The target is an ArnR1-like winged helix-turn-helix domain-containing protein from Methanothrix: MPSRRSKAQIMSDILEICIDGANKTKIVYDANLNFKMLNSYLDTLTKKGLLHVRNDRSNEYVTTEEGLRILETCRCIDLELGQ

The starting binder is an antibody Fv: VH: QVQLVQSGAEVKKPGSSVKVSCKASGGTFNPAVIGWVRQAPGQGLEWVGSVIPSRGTTNYARKFQGRVTITADKSSNIAYMELTSLRFEDTAVYYCARGEVIEYYEGDDNNAVVIGVWGQGTTVTVSS VL: QSALTQPPSASGSPGQSVTISCTGTYNDVGDDDYVSWYQQHAGKVPKLMIFEVNQRASGVPDRFSGSKSGNTASLTVSGLQAEDEADYYCSSDAERITTWVFGGGTKLTVL

Predicted structure:
């Protein structure tokens, strides 16, 4: 089996997926995560203020301004390392 | 309901390659995981690899890494599995199958992938 | 991935109950992990019977039931009938939805 992704990589993937809003079903497929793993990450990212739950749909997650800054930082690190 | 129709049986020589197709009819692949599972004569189910057609994301069982390539063309609703450097032990029925996340209405979260639709299978025979 | 262990065979007489086990490591079949069961008659494609440990797929008779305790999932077939003779495979969750994990299968014989 391929090696597991790091927690940082998984969180970065979710933040990118949710830039324009995504429900759990979209995130499951786009992040290639099982449901139980996804719920743990969504809880963490929401509590840290990196994701926001859109009240008018209850199940859509949107990357916050702070989430976007964290994501851009990850991209810059990848570019500097020649990724 | 989506049905999966696979290409026909193949007879191949050791060292050659085979490419099996899997077409969705009665709907589209998405959202789904398309997996390939083989079954050698008298043996159990063995996962070969999968693709998420919406993103092209793939994953392969370690045993097949380096010999298998799985692709999907979401515009045509066809997935492919190509297995190279064939050996006698690759003789098997190769199934494509559609996995999906089951969602419950109200109060439930998304659940594990379940494999609800299987293709009819493609027999690949490797003989000299 | 860790292997899921099933007995290679099971048997029962018509009308009896038979239970097929599926044992994994904690990571494969733990308190939080879901298990599915697939039925395959000889020469046929597999068919989903049970998902999420104990939920019957559409059209599956209620004499098929699933349960889990610790790292062992169980499929119970009550009121055993001749058409229940088949191979049965368990499957469990993996971190990635692209990774599929199957048990080795159990041949159920109706005596």
């Amino acid at each position: 089996m391929p090696s597991r992704r790091s927690k940082a990589q998984i969180m970065s993937d979710i933040l990118e997926i949710c830039i324009d809003g995504a429900n759990k079903t979209k995130i499951v497929y786009d992040a290639n995560l099982n449901f139980k793993m996804l719920n743990s990450y969504l809880d963490t990212l929401t509590k840290k203020g990196l994701l926001h739950v859109r009240n008018d749909r209850s199940n859509e997650y949107v990357t916050t301004e702070e989430g976007l800054r964290i994501l851009e930082t990850c991209r810059c690190i990848d570019l500097e390392l020649g990724q | 309901q989506v049905q999966l129709v696979q290409s026909g049986a193949e007879v191949k020589k050791p060292g050659s390659s085979v490419k099996v197709s899997c077409k969705a009819s009665g709907g589209t692949f998405n959202p789904a995981v398309i997996g390939w599972v083989r079954q050698a004569p008298g043996q159990g189910l063995e996962w070969v690899g999968s693709v998420i057609p919406s993103r092209g994301t793939t994953n392969y069982a370690r045993k097949f890494q380096g010999r298998v390539t799985i692709t999907a063309d979401k515009s045509s609703n066809i997935a492919y599995m190509e297995l190279t450097s064939l050996r006698f032990e690759d003789t098997a029925v190769y199934y494509c199958a559609r996995g999906e996340v089951i969602e419950y209405y109200e109060g439930d979260d998304n659940n594990a992938v379940v494999i609800g639709v299987w293709g009819q299978g493609t027999t690949v025979t490797v003989s000299s | 991935q860790s292997a899921l262990t099933q007995p290679p065979s099971a048997s029962g007489s018509p009308g009896q109950s038979v239970t097929i086990s599926c044992t994994g490591t904690y990571n494969d079949v733990g308190d939080d992990d879901y298990v599915s069961w697939y039925q395959q008659h000889a020469g046929k494609v597999p068919k989903l019977m049970i998902f999420e440990v104990n939920q019957r797929a559409s059209g599956v008779p209620d004499r098929f039931s699933g349960s889990k305790s610790g790292n062992t999932a169980s499929l119970t077939v009550s009121g055993l009938q001749a058409e229940d003779e088949a191979d049965y495979y368990c499957s469990s969750d993996a971190e990635r939805i692209t990774t599929w994990v199957f048990g080795g299968g159990t041949k159920l014989t109706v005596l």

The site spans the target's N-terminal loop (Met1 to Arg5), a helix carrying Thr25, Val28, Tyr29 and Asp30, and a loop from Asn32 to Asn34 that leads into helical Phe35, Lys36 and Met37. Binder residues are marked HC or LC for heavy or light chain and numbered sequentially along each; unmarked residues are the target's. All structures and outcomes here are computed, not measured. Each trial modifies the best design so far, called the parent.

Trial 1 is LC T98I, in CDR-L3, where the threonine rests against Asn32 and hydrogen-bonds to it through both backbone and side chain. Introduce this substitution and what you get is a decline in predicted binding. The variant has no reliable placement on the target, but isoleucine lacks a hydroxyl, so a lost hydrogen bond is a plausible cause.

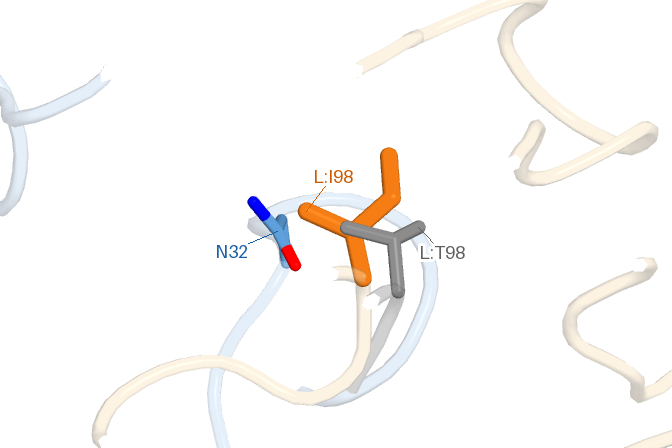
LC T98I beside Asn32, with the old side chain in gray, the new one in orange and the target in blue. In every panel, a dashed line is a polar contact in that particular model; only those that persist from model to model count as bonds in the text.

Trial 2 moves next door to LC I97S. The isoleucine nestles among Val28, Tyr29, Asn32 and Asn34, with a backbone hydrogen bond to Asn32. Once it becomes serine, the modelled interaction is undermined. The binding geometry is uncertain, though a small polar side chain probably leaves this partly hydrophobic niche unfilled.

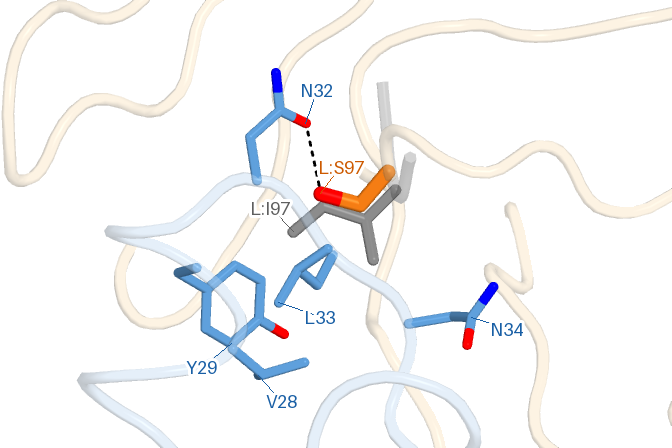
LC I97S with target Val28, Tyr29 and Asn32 to Asn34.

Trial 3, HC P31M, replaces a CDR-H1 proline lying against Tyr29. With methionine, the design is predicted to rank alongside the parent as a binder. The new residue keeps that contact, reaches Thr25 and makes a backbone hydrogen bond to Tyr29, all without evident benefit. The proline stays.

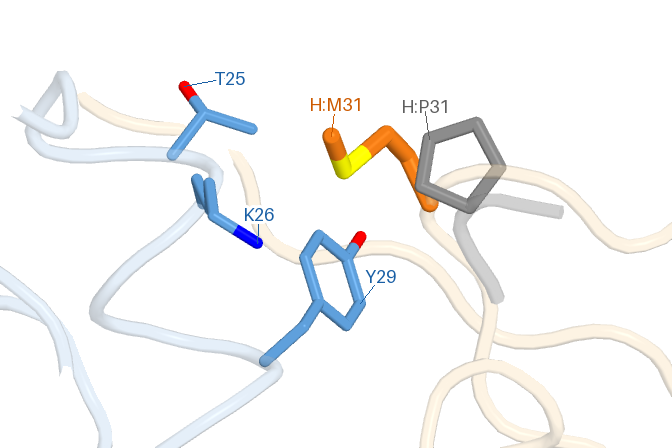
HC P31M with target Thr25, Lys26 and Tyr29.

Trial 4 is HC D109P, in CDR-H3, where the aspartate forms a salt bridge with Lys24. Introduce proline and you get a large improvement in predicted binding. Its ring settles against Lys24, Thr25 and Phe35. An exposed salt bridge is often worth little, so nonpolar contact may be the better bargain, and proline may also stiffen this long loop. This becomes the parent.

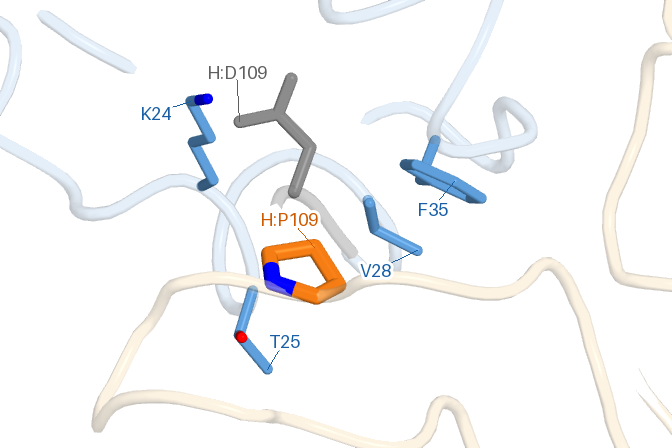
HC D109P with target Lys24, Thr25, Val28 and Phe35, the old binder laid onto the new pose.

Trial 5 applies LC I97S to the new parent, whose isoleucine still sits among Val28, Tyr29, Asn32 and Asn34. Once the substitution is made, the predicted interaction is severely weakened, and again no dependable structure emerges. The gain in CDR-H3 apparently cannot replace this hydrophobic anchor.

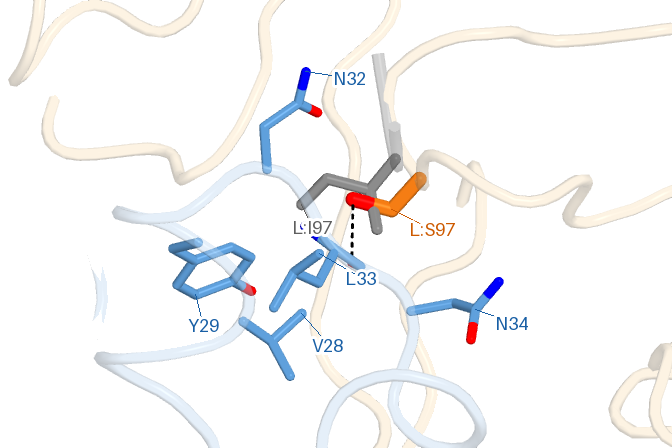
LC I97S in the new parent, with target Val28, Tyr29 and Asn32 to Asn34.

Trial 6 is LC E95H. This CDR-L3 glutamate, initially paired with Arg4, now forms a salt bridge with Arg5, touches Met37 and shares a backbone hydrogen bond with Asn34. With histidine, the design is predicted to rank below the parent as a binder. The Met37 and Asn34 contacts survive, while another hydrogen bond to Asn34 passes from LC Ala94 to LC Asp93. The salt bridge disappears, suggesting that this arginine-rich spot wants a negative charge.

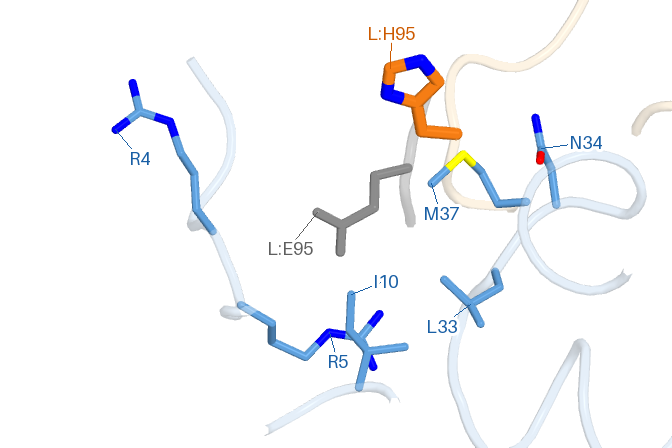
LC E95H with target Arg4, Arg5, Ile10, Leu33, Asn34 and Met37.

Trial 7 combines HC A112V, at a CDR-H3 alanine with no consistent target contact, and LC T99V, at a CDR-L3 threonine touching Met1. Introduce both and predicted binding improves. HC Val112 grazes Phe35, and LC Val99 meets Pro2 as well as Met1. HC Val101 and HC Val113 also come against Phe35, and HC Asn59 gains a hydrogen bond to Asn32. Extra nonpolar contact could explain the gain, but neither substitution can be credited alone. Both are carried forward.

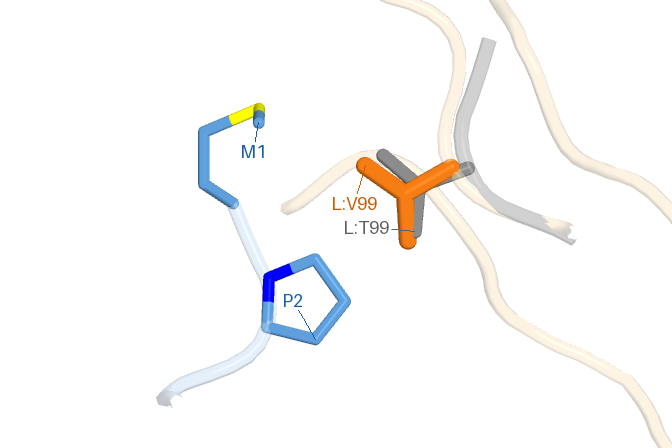
LC T99V with target Met1 and Pro2.

Trial 8 is LC R96A. This CDR-L3 arginine hydrogen-bonds to the backbone of Ser3 and lies against Asn32 and Arg5, despite sharing the latter's positive charge. Once it is trimmed to alanine, the modelled interaction is badly undermined. Of its contacts, only Asn32 remains, and the binder shifts. HC Thr57 reaches Asn32 and LC Asp32 pairs with Lys36, but the links from HC Arg55 to Asp30, HC Asn59 to Asn32 and HC Val113 to Phe35 break. The arginine's reach and hydrogen bonding seem to outweigh any repulsion.

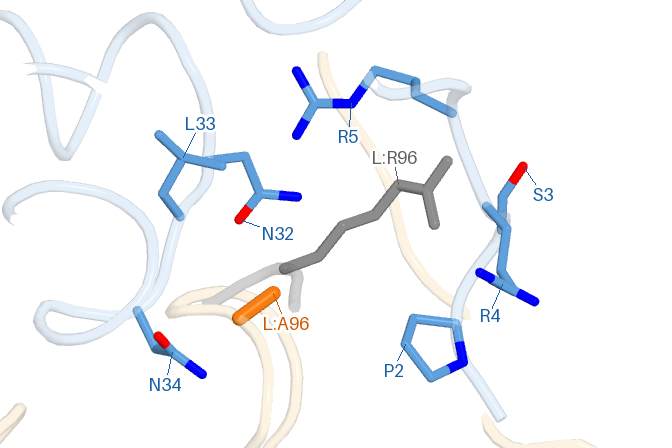
LC R96A with target Pro2 to Arg5 and Asn32 to Asn34.

Trial 9 brings LC T98I to the current parent, where the threonine still touches and hydrogen-bonds to Asn32. With isoleucine, the design is expected to rank far below the parent as a binder. It keeps the contact and backbone bond, but the side-chain bond goes, as does the one from HC Asn59. LC Glu95 and LC Arg96 loosen their hold on Arg5. New links from HC Ser54 to Asp30 and LC Glu95 to Arg4 do not compensate, suggesting that the amide of Asn32 needs polar partners.

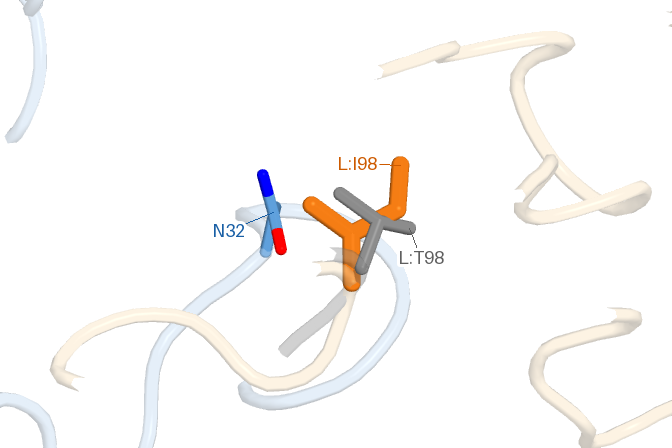
LC T98I in the current parent, beside target Asn32.

Trial 10 is LC I97T, at the isoleucine lodged among Val28, Tyr29, Asn32 and Asn34. Introduce threonine and the result is a steep decline in predicted binding, with no trustworthy placement. Threonine keeps the branched shape but is shorter and polar, so branching alone appears insufficient.

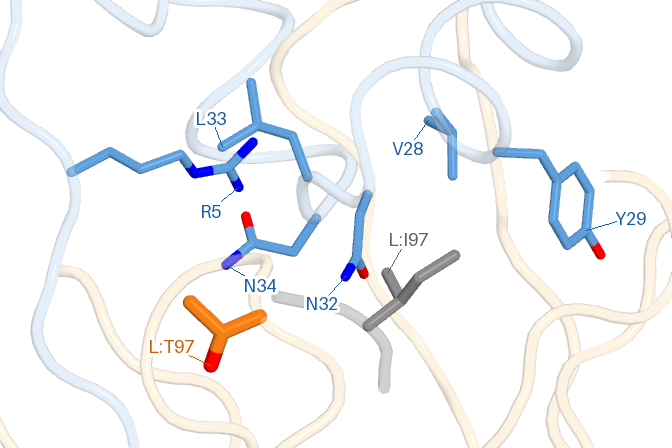
LC I97T with target Arg5, Val28, Tyr29 and Asn32 to Asn34, the variant laid onto the earlier design's pose.

Trial 11, HC T57V, changes a CDR-H2 threonine that just brushes Asn32. Once it is made, the predicted interaction stays much as in the parent. Valine is equally peripheral, and HC Arg55 adds a hydrogen bond to the backbone of Asp30. This hydroxyl seems dispensable, but the substitution is not kept.

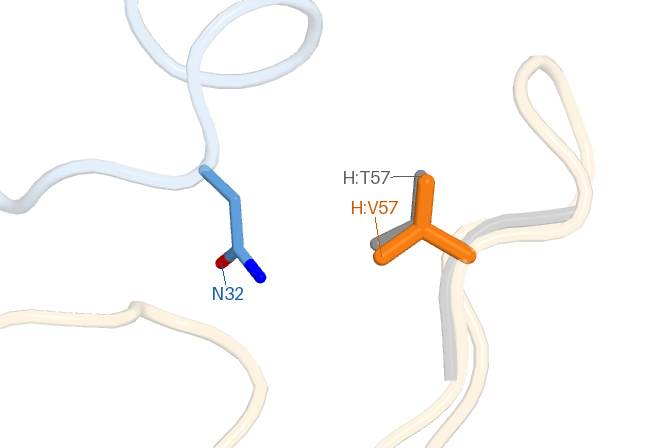
HC T57V beside target Asn32.

Trial 12 is HC V112T, at the valine grazing Phe35. With threonine, the design is predicted to bind about as well as the parent. The light touch persists, although HC Val113 loses contact with Phe35. This edge position appears to accept either polarity, and the valine stays.

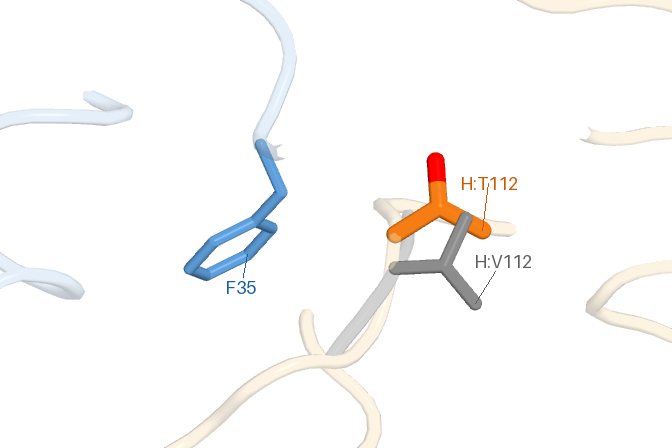
HC V112T beside target Phe35.

Trial 13 pairs HC R55T with LC E95S. The CDR-H2 arginine forms a salt bridge with Asp30. The glutamate touches Arg4 and Met37, holds Arg5 by a salt bridge and a bond to its backbone, and bonds backbone to backbone with Asn34. Introduce both and predicted binding falls sharply. HC Thr55 still touches Asp30, and LC Ser95 retains Asn34 and Met37, but both salt bridges vanish, along with the bond from HC Asn59 to Asn32. Lost charge pairing is the likely cause, though the blame cannot be divided.

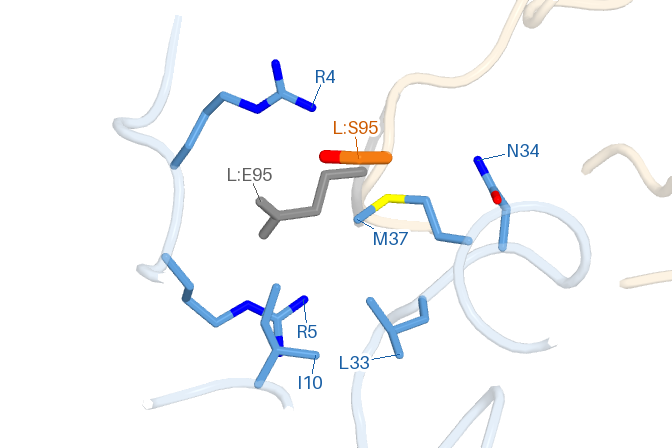
LC E95S with target Arg4, Arg5, Ile10, Leu33, Asn34 and Met37.

Trial 14, LC E95D, shortens the same glutamate that engages Arg4, Arg5, Asn34 and Met37. Once it is made, the modelled interaction is greatly weakened. Aspartate keeps only Met37, while LC Arg96 loses contact with Arg5 and LC Ile97 with Asn34. Charge alone seems inadequate without the length to deliver it.

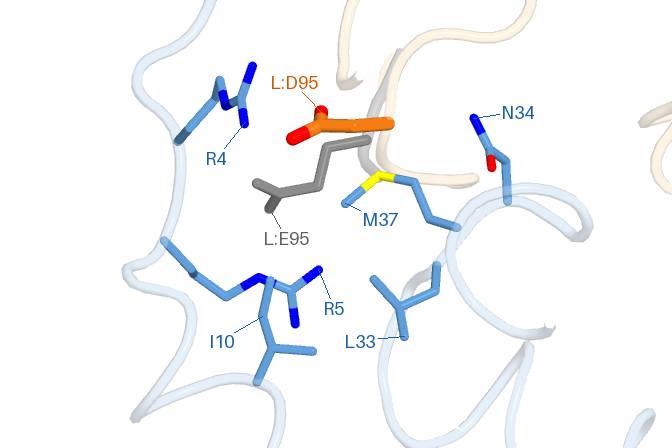
LC E95D with target Arg4, Arg5, Ile10, Leu33, Asn34 and Met37.

Trial 15 is LC Y34P, in CDR-L1, where the tyrosine leans on Lys36. With proline, the design is expected to rank above the parent as a binder. Proline makes no persistent target contact, so the contacts do not explain the gain; a change in loop shape is one possibility. This becomes the parent.

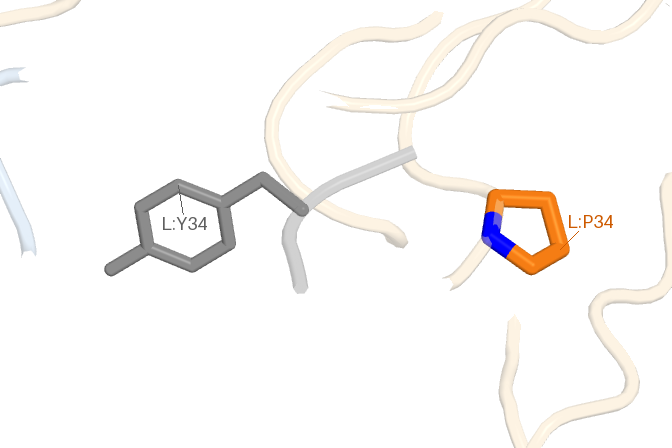
LC Y34P, the old binder laid onto the new pose, with no target residue close enough to draw.

Trial 16 is LC T98L, at the threonine that touches and hydrogen-bonds to Asn32. Introduce leucine and you get a large drop in predicted binding. Its placement is unresolved, but like isoleucine it is bulkier than threonine and has no hydroxyl to offer Asn32.

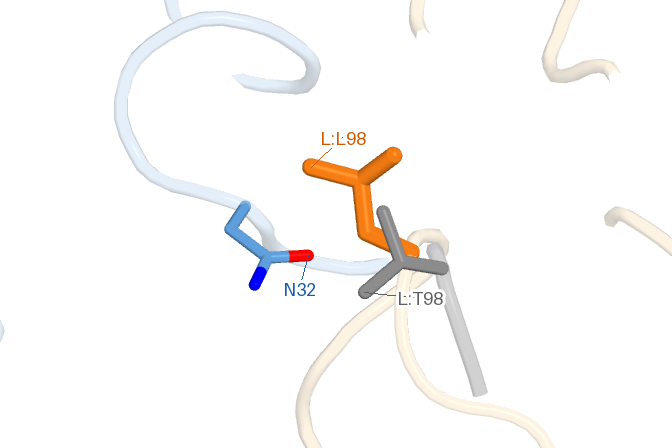
LC T98L beside target Asn32.

Trial 17, LC E95W, replaces the glutamate linked to Arg4, Arg5, Asn34 and Met37. Once it is made, the predicted interaction is heavily undermined. Tryptophan retains only Met37. HC Pro31 picks up Thr25, but LC Ala94 loses its bond to Asn34, HC Asn59 its bond to Asn32, and LC Arg96 its contact with Arg5. Bulk apparently cannot stand in for a well-placed carboxylate.

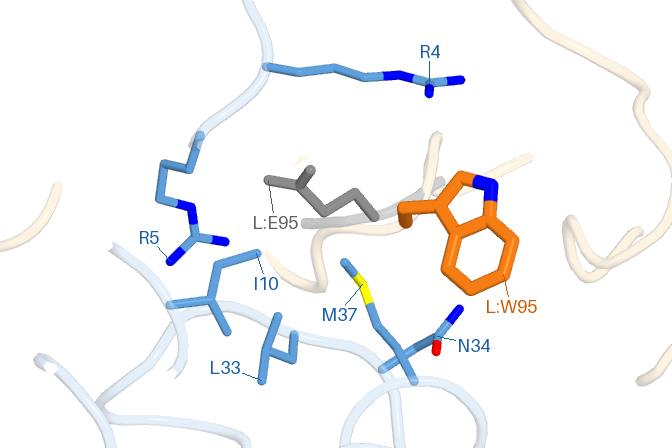
LC E95W with target Arg4, Arg5, Ile10, Leu33, Asn34 and Met37.

The best design comes from trial 15 and carries HC D109P, HC A112V, LC T99V and LC Y34P. It has a confidently modelled interface and is predicted to bind far better than the start.

Its sequence is: VH: QVQLVQSGAEVKKPGSSVKVSCKASGGTFNPAVIGWVRQAPGQGLEWVGSVIPSRGTTNYARKFQGRVTITADKSSNIAYMELTSLRFEDTAVYYCARGEVIEYYEGDPNNVVVIGVWGQGTTVTVSS VL: QSALTQPPSASGSPGQSVTISCTGTYNDVGDDDPVSWYQQHAGKVPKLMIFEVNQRASGVPDRFSGSKSGNTASLTVSGLQAEDEADYYCSSDAERITVWVFGGGTKLTVL

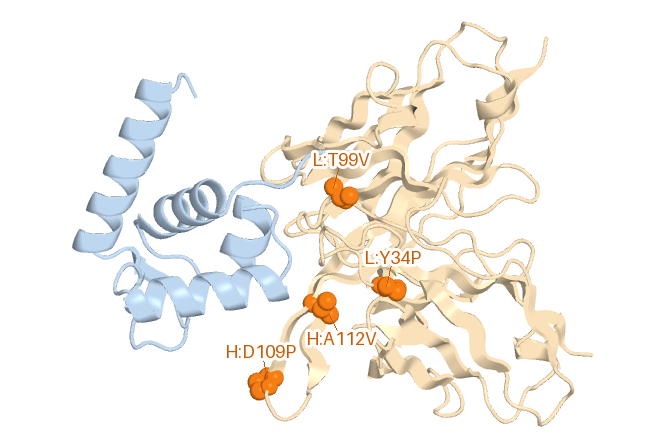
The whole final complex, with the target in pale blue, the binder in pale orange and side chains that differ from the start as orange spheres.

Against this target, the predictions favor an intact CDR-L3 core: glutamate at LC 95 to reach Arg5, arginine at LC 96 to bond with the Ser3 backbone, hydrophobic isoleucine at LC 97 against Val28 and Tyr29, and threonine at LC 98 to offer Asn32 a hydroxyl. They argue against shortening or neutralizing LC 95, trimming LC 96, making LC 97 small and polar, or making LC 98 larger and nonpolar.

Around that core, the best model covers Tyr29 with HC Pro31, HC Val33, HC Ile52 and HC Val101, and pairs Asp30 with HC Arg55 and Lys36 with LC Glu52, though most of these are untested individually. The predicted gains lie at the margins: valines at HC 112 and LC 99, taken together, and prolines at HC 109 and LC 34. Neither proline is a steady contact in the final model, so their value may lie in shaping the loops that present the binding residues.